User: What is the target?

Model: It is a NUDIX hydrolase from Eubacteriales, possibly a single domain of the protein, and the binder is a 78-residue minibinder. All structures and binding outcomes here come from computational prediction, not measurement.

User: The target sequence is: MVHVWIRNSKGEYLISQRSANRPTYPLMWECVGGSVVKGEDSLLGAIREAKEEVGVDLMPENGQVLFTKTRKIIEGKIFNDIMDVWLFEYDGEVDLGNATTDEVAQVAWMDRKQIKELFDADMFVDTLEYFFTEVDKKC

The starting binder is: QSLREYLVELTRALRRARRRGPPEEALDALIFALKLVRRVRRGEISRREARRELRRRYGRARQYRELYEAARRFIAAQ

Predicted complex (target, then binder):
């Protein structure tokens, strides 16, 4: 499992809006994320998810794991699920037409204040609240 | 019309506004509208008051007319 935060040199983060047809959190805003597939490490999973969801080609040398979170699975699934939270620096163009899914309605570069306003309006995926303490430590 | 359908319209209007003008200004307009929705949901202001504030800030902004109209309808549906 990965969460992938993509930041530009202006201190803005690439945030994606879930498509209206998503079964969970339709039209909510979030970072890139998903499951790592079998035979894939966390770095490769982060890069693959970014390409699939937002059409961005991340470079391995521009990424770092900020922290790793172990989650308990309540309903009888895997007892400990591991999530790496990545931060990548990226200043390139974003063309959602390069994404390989239609699960993202649009993307936007957002600073901390804009992200906070979306949280306050219940339009940001609530499991990502750690952003303010663990991802965007310096404004 | 359901709240989801209004939100779809708002999303489409945002995409179009971002293509026409500075995309950061269009995003700011959306965020302003969502702050008004939050205040309506909390009972801090009425739907009428929220639409009046939206009109005061964006009612004459021709570059955001579609976004403004979608936001106004979204607020009214709260």
């Amino acid at each position: 499992m990965v969460h992938v935060w993509i930041r530009n040199s202006k201190g803005e983060y690439l945030i994606s809006q879930r498509s209206a047809n998503r079964p969970t959190y339709p039209l909510m805003w979030e970072c890139v994320g998903g499951s790592v597939v079998k035979g894939e490490d966390s770095l490769l999973g982060a890069i693959r998810e970014a390409k699939e969801e937002v059409g961005v080609d991340l470079m391995p040398e521009n990424g770092q794991v900020l922290f790793t979170k172990t989650r308990k699975i309540i309903e009888g699934k895997i007892f400990n699920d591991i999530m790496d939270v990545w931060l990548f620096e990226y200043d390139g163009e974003v063309d959602l037409g390069n994404a390989t899914t239609d699960e993202v309605a649009q993307v936007a570069w957002m600073d901390r204040k804009q992200i906070k306003e979306l949280f306050d309006a219940d339009m940001f995926v609530d499991t990502l609240e750690y952003f303010f303490t663990e991802v965007d430590k310096k404004c | 019309q359901s709240l989801r359908e209004y939100l779809v319209e708002l999303t489409r209007a945002l995409r179009r506004a971002r293509r026409r003008g500075p995309p950061e200004e269009a995003l700011d307009a959306l965020i302003f509208a969502l702050k008004l929705v939050r205040r309506v949901r909390r009972g801090e202001i009425s739907r009428r008051e929220a639409r009046r504030e939206l009109r005061r800030r964006y009612g004459r902004a021709r570059q955001y007319r579609e976004l403004y109209e979608a936001a106004r309808r979204f607020i009214a549906a709260q």

Where is the site?

Model: It spans target strands carrying Gln17, Leu27, Trp29 and Ala105 to Met110, a helix including Gln114 to Ala121, and loop residues such as Ala20 and Met123. The binder's first helix lies mainly against the strands, and its second mainly against that helix. The starting binder is our initial working design.

User: Binder Arg18, in the first helix, hydrogen-bonds to target Gln106 and the Val107 backbone. If the working design acquires Arg18→Leu, which way does predicted binding move?

Model: Sharply downward, and no reliable bound arrangement emerges. Leucine's side chain cannot donate hydrogen bonds, so losing those anchors is the likely cause.

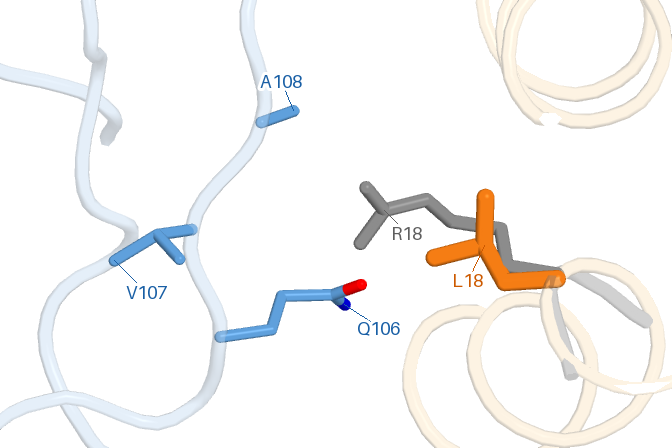
Arg18→Leu overlaid on the earlier pose near target Gln106, Val107 and Ala108, with the old side chain gray, the new one orange and target residues blue. Dashes in these pictures mark polar contacts in a single prediction; the text follows the consensus of the predictions, so the two can differ.

User: Binder Lys35, in the second helix, rests against target Glu117 and forms a salt bridge with it. Does Lys35→His cost any predicted binding?

Model: No, it roughly holds. The shorter, mostly uncharged histidine makes no persistent target contact, suggesting that this salt bridge is dispensable. With no gain, Lys35 stays.

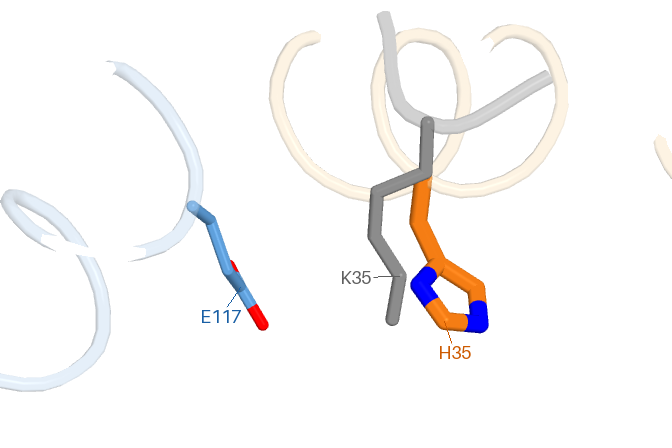
Lys35→His beside target Glu117.

User: Binder Leu27, in the second helix, touches target Met110. Is Leu27→Tyr expected to increase affinity?

Model: No, a large decrease is expected, and the binder's placement becomes uncertain. A bulky ring with a polar tip may not fit where leucine meets methionine.

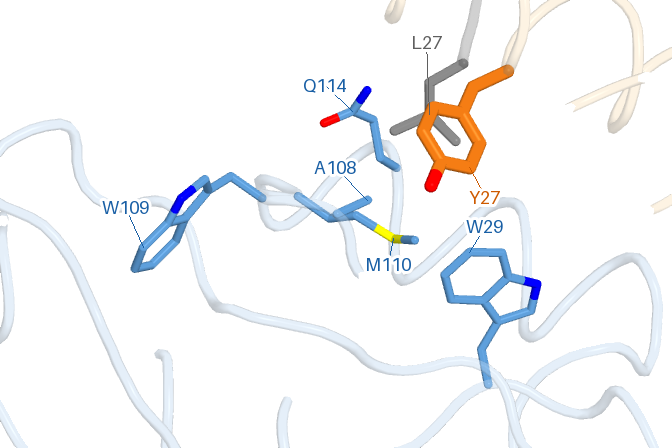
Leu27→Tyr near target Trp29, Met110 and Gln114.

User: Binder Leu34, also in the second helix, leans on target Met123. Would you classify Leu34→Ile as enhancing, reducing or neutral for predicted affinity?

Model: Reducing, with no dependable docking. Isoleucine is similarly hydrophobic but branches closer to the backbone, so shape probably matters here.

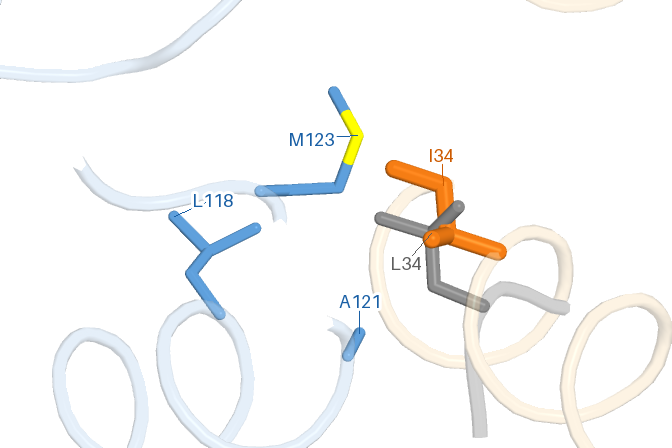
Leu34→Ile near target Leu118, Ala121 and Met123.

User: Binder Lys35 pairs with target Glu117, while binder Arg38 lies against target Asp120, forming a salt bridge and a hydrogen bond to its backbone. If we make Lys35→Tyr/Arg38→His, do we lose predicted affinity?

Model: Yes, it falls steeply, and the model finds no convincing complex. Both positive charges facing this acidic stretch are removed. Since histidine was tolerated at 35, losing Arg38 is a suspect, but so is tyrosine's bulk.

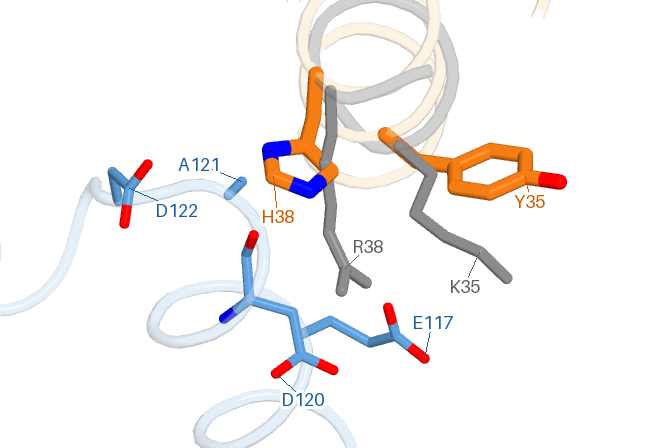
Lys35→Tyr/Arg38→His overlaid on the earlier pose near target Glu117, Asp120 and Asp122.

User: Back to binder Arg18 and its bonds to target Gln106 and Val107. Would swapping the working design for the Arg18→Tyr variant improve modelled binding?

Model: No, it is a major setback, again without a trustworthy pose. Neither leucine nor tyrosine replaces arginine, which suggests a need for its flexible reach and multiple hydrogen-bond donors.

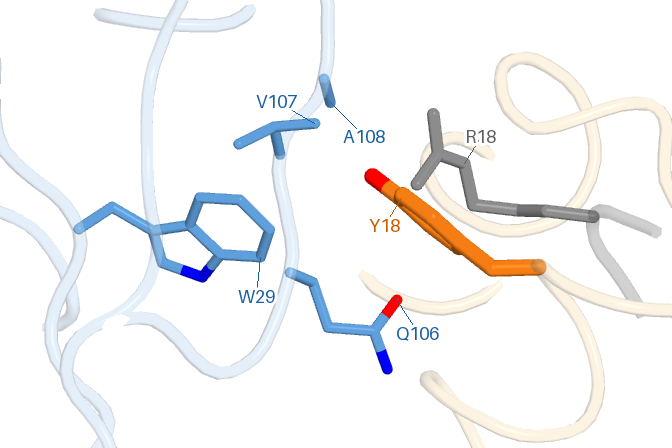
Arg18→Tyr near target Trp29, Gln106 and Val107.

User: Binder Leu34 contacts target Met123, and binder Lys35 contacts target Glu117. Which direction would Leu34→Glu/Lys35→Arg take predicted binding?

Model: Far downward, leaving the binding geometry unresolved. Arginine preserves the charge at 35, so placing a carboxylate against methionine is the likelier problem, though the substitutions are not separated.

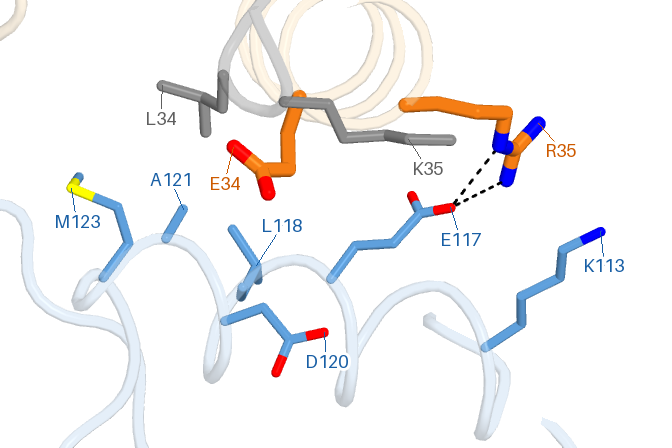
Leu34→Glu/Lys35→Arg near target Glu117, Leu118 and Met123.

User: Binder Arg15, in the first helix, rests on target Gln106, and binder Ala61 sits in a loop without lasting target contact. Does Arg15→Gln/Ala61→Ser cost us anything in the prediction?

Model: No, predicted binding gains greatly, and this becomes the working design. Gln15 keeps the Gln106 contact and adds a hydrogen bond to the target's Ala105 backbone, while Ser61 still has no regular partner. Binder Leu34 also reaches target Ala121, and binder Arg38 loses its backbone bond. Glutamine's amide plausibly suits the strand better, but the gain belongs to the pair.

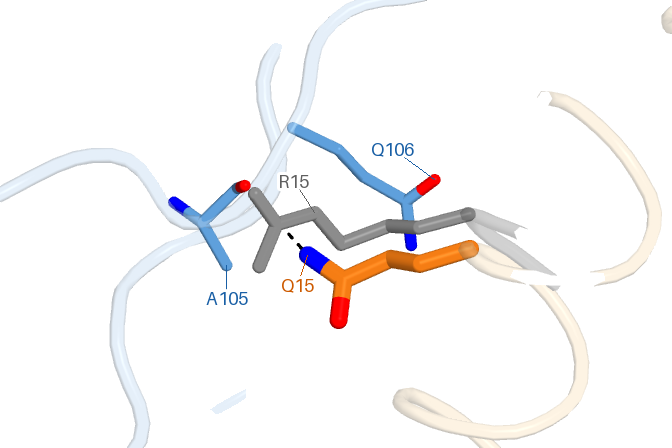
Arg15→Gln beside target Ala105 and Gln106.

User: Binder Leu34 now touches both Ala121 and Met123 of the target. Is Leu34→Ile expected to increase affinity in this background?

Model: No, a large drop is expected. Ile34 keeps Met123 but not Ala121, and other contacts shift, with binder Gln15 no longer resting on target Gln106. Isoleucine's shape may alter how the whole binder sits.

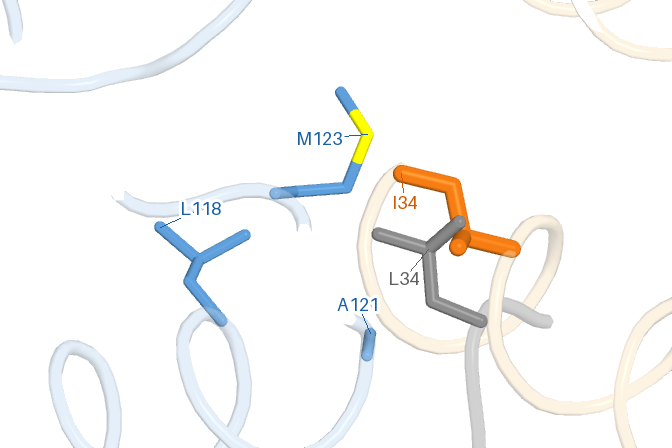
Leu34→Ile in the updated working design, near target Leu118, Ala121 and Met123.

User: Binder Val8, in the first helix, grazes target Ala20 and Leu27, and binder Gln15 engages target Ala105 and Gln106. How would you classify Val8→Thr/Gln15→Arg?

Model: Strongly affinity-reducing, by prediction. Thr8 remains marginal, while Arg15 only brushes its neighbours and loses the backbone bond. Binder Arg38 also loses its salt bridge. Since Ser61 is still present, this supports a role for Gln15, although Thr8 could contribute to the loss.

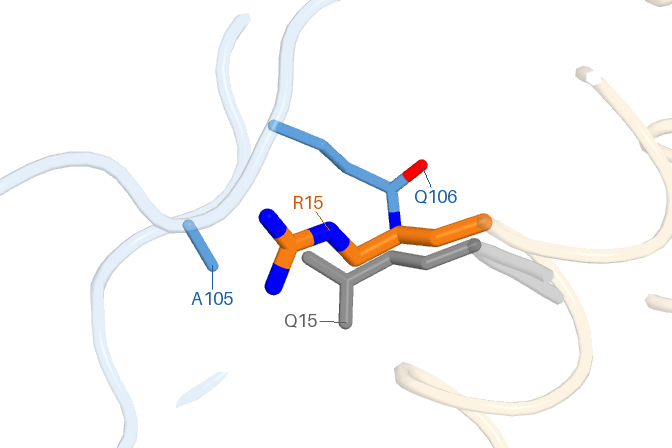
Gln15→Arg beside target Ala105 and Gln106.

User: Binder Leu7, in the first helix, sits against target Met123. If we make Leu7→Asp, does computed affinity suffer?

Model: Yes, heavily, and the binder has no well-defined placement. A short, charged side chain probably pays to shed water on this nonpolar patch and gets little in return.

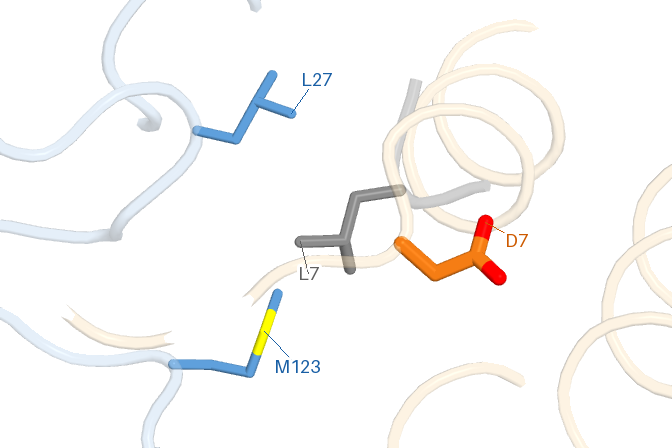
Leu7→Asp near target Leu27 and Met123.

User: Binder Arg41, late in the second helix, only skims target Ala121 and Asp122. Would the Arg41→Pro variant improve on the working design?

Model: No, a large setback is predicted. Pro41 has no sustained target contact, and packing changes along both helices, including loss of binder Leu34's contact with target Ala121. Proline lacks the backbone NH that helices use, so it may distort this one.

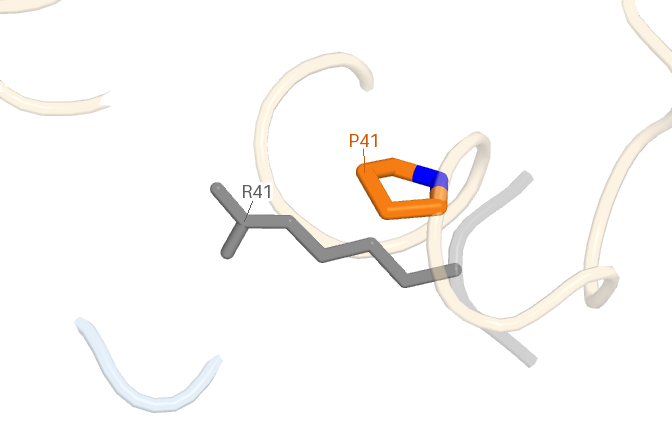
Arg41→Pro with the old binder overlaid on the new pose and no target residue close enough to draw.

User: Binder Arg4, early in the first helix, bonds to the target's Ala20 backbone and touches Pro26. Binder Gln15 bonds to the target's Ala105 backbone. Where would Arg4→Gln/Gln15→Ser move predicted binding?

Model: A long way down. Gln4 makes only glancing contacts, and Ser15 bonds to target Gln106 instead. Both shorter side chains seem unable to reach their former backbone partners, and either loss could matter.

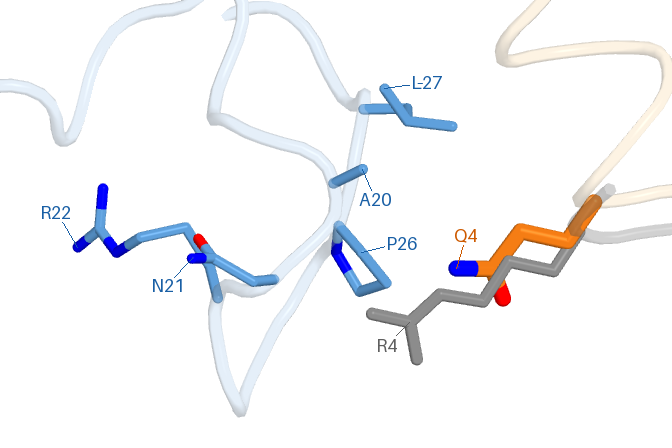
Arg4→Gln near target Ala20, Pro26 and Leu27.

User: Binder Ala50, in the third helix, has no consistent target contact. Does Ala50→Asp cost any modelled binding?

Model: Yes, some is lost. Asp50 does not engage the target either, and the small shifts elsewhere do not clearly explain the result. Aspartate is a poorer helix former than alanine, so the effect could run through the binder's fold.

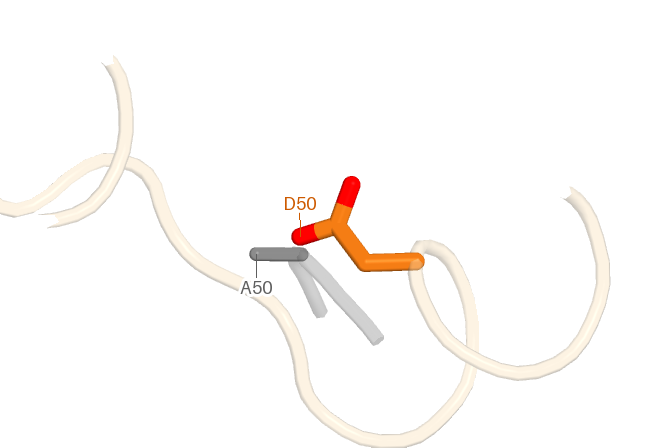
Ala50→Asp, with no target residue near enough to show.

User: In the binder's first helix, Thr11 hydrogen-bonds to target Gln17 and touches target Leu27, while Leu14 rests on target Gln106. Is Thr11→Tyr/Leu14→Ser expected to raise affinity?

Model: No, a steep decrease is expected, with no credible docking. Tyrosine may crowd a spot suited to a small hydroxyl-bearing residue, while serine gives up leucine's packing surface. Their effects cannot be separated.

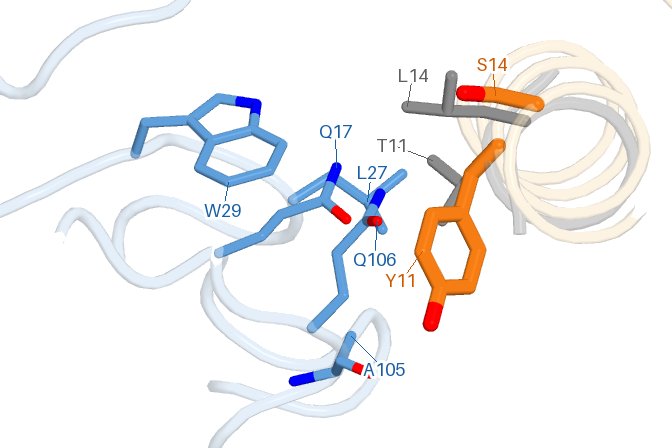
Thr11→Tyr/Leu14→Ser near target Gln17, Leu27 and Gln106.

User: Binder Leu30, in the second helix, makes no stable target contact. Is Leu30→Tyr predicted to be enhancing, reducing or neutral?

Model: Affinity-enhancing in the prediction, and it joins the working design. Tyr30 lies against target Trp29 and hydrogen-bonds to both Trp29 and Gln17. Its ring and hydroxyl apparently reach partners that leucine leaves unused. Binder Arg18 gains contact with target Ala108, binder Arg38 shifts its salt bridge from target Asp120 to Asp122, and binder Leu34 lets go of target Ala121.

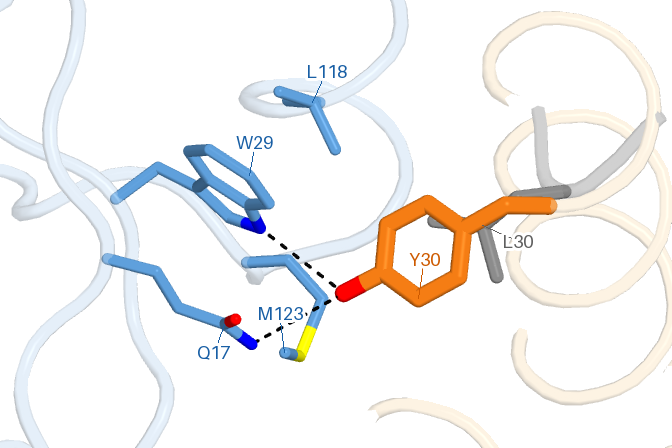
Leu30→Tyr near target Gln17, Trp29, Leu118 and Met123.

User: Which design is best overall?

Model: The one carrying Arg15→Gln/Leu30→Tyr/Ala61→Ser. It is predicted to bind far better than the start, with a confidently modelled interface.

Its sequence is: QSLREYLVELTRALQRARRRGPPEEALDAYIFALKLVRRVRRGEISRREARRELRRRYGRSRQYRELYEAARRFIAAQ

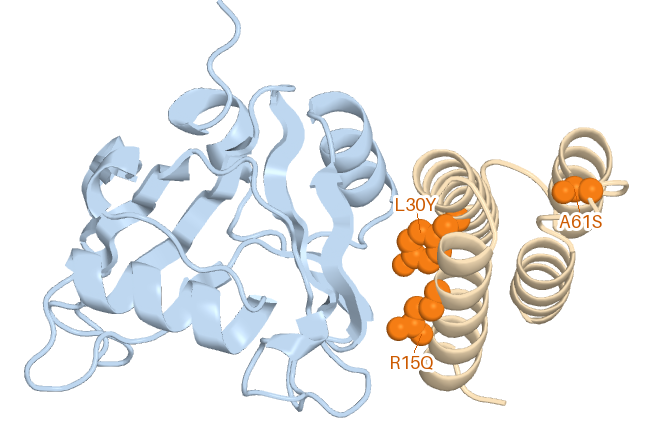
The final complex, with the target pale blue, the binder pale orange and side chains that differ from the start as orange spheres.

User: So what does this target want from a binder?

Model: Along the strands, the predictions favor hydrogen bonders with the right reach: binder Arg18 for target Gln106 and Val107, and binder Tyr30 for target Gln17 and Trp29. Binder Gln15, Arg4, Thr11 and Leu14 also look worth keeping, though their evidence comes from paired substitutions.

They favor leucine at binder positions 7 and 34 against target Met123, and at 27 against target Met110. Positive charge appears to suit the acidic edge, where binder Arg38 and Arg42 pair with target Asp122 in the final model, although position 35 tolerates histidine.

They disfavor acidic residues on the nonpolar patch, isoleucine at binder position 34, and tyrosine at 18 or 27. Proline at 41 and aspartate at 50 are also best avoided, since even positions with little target contact can lower predicted binding.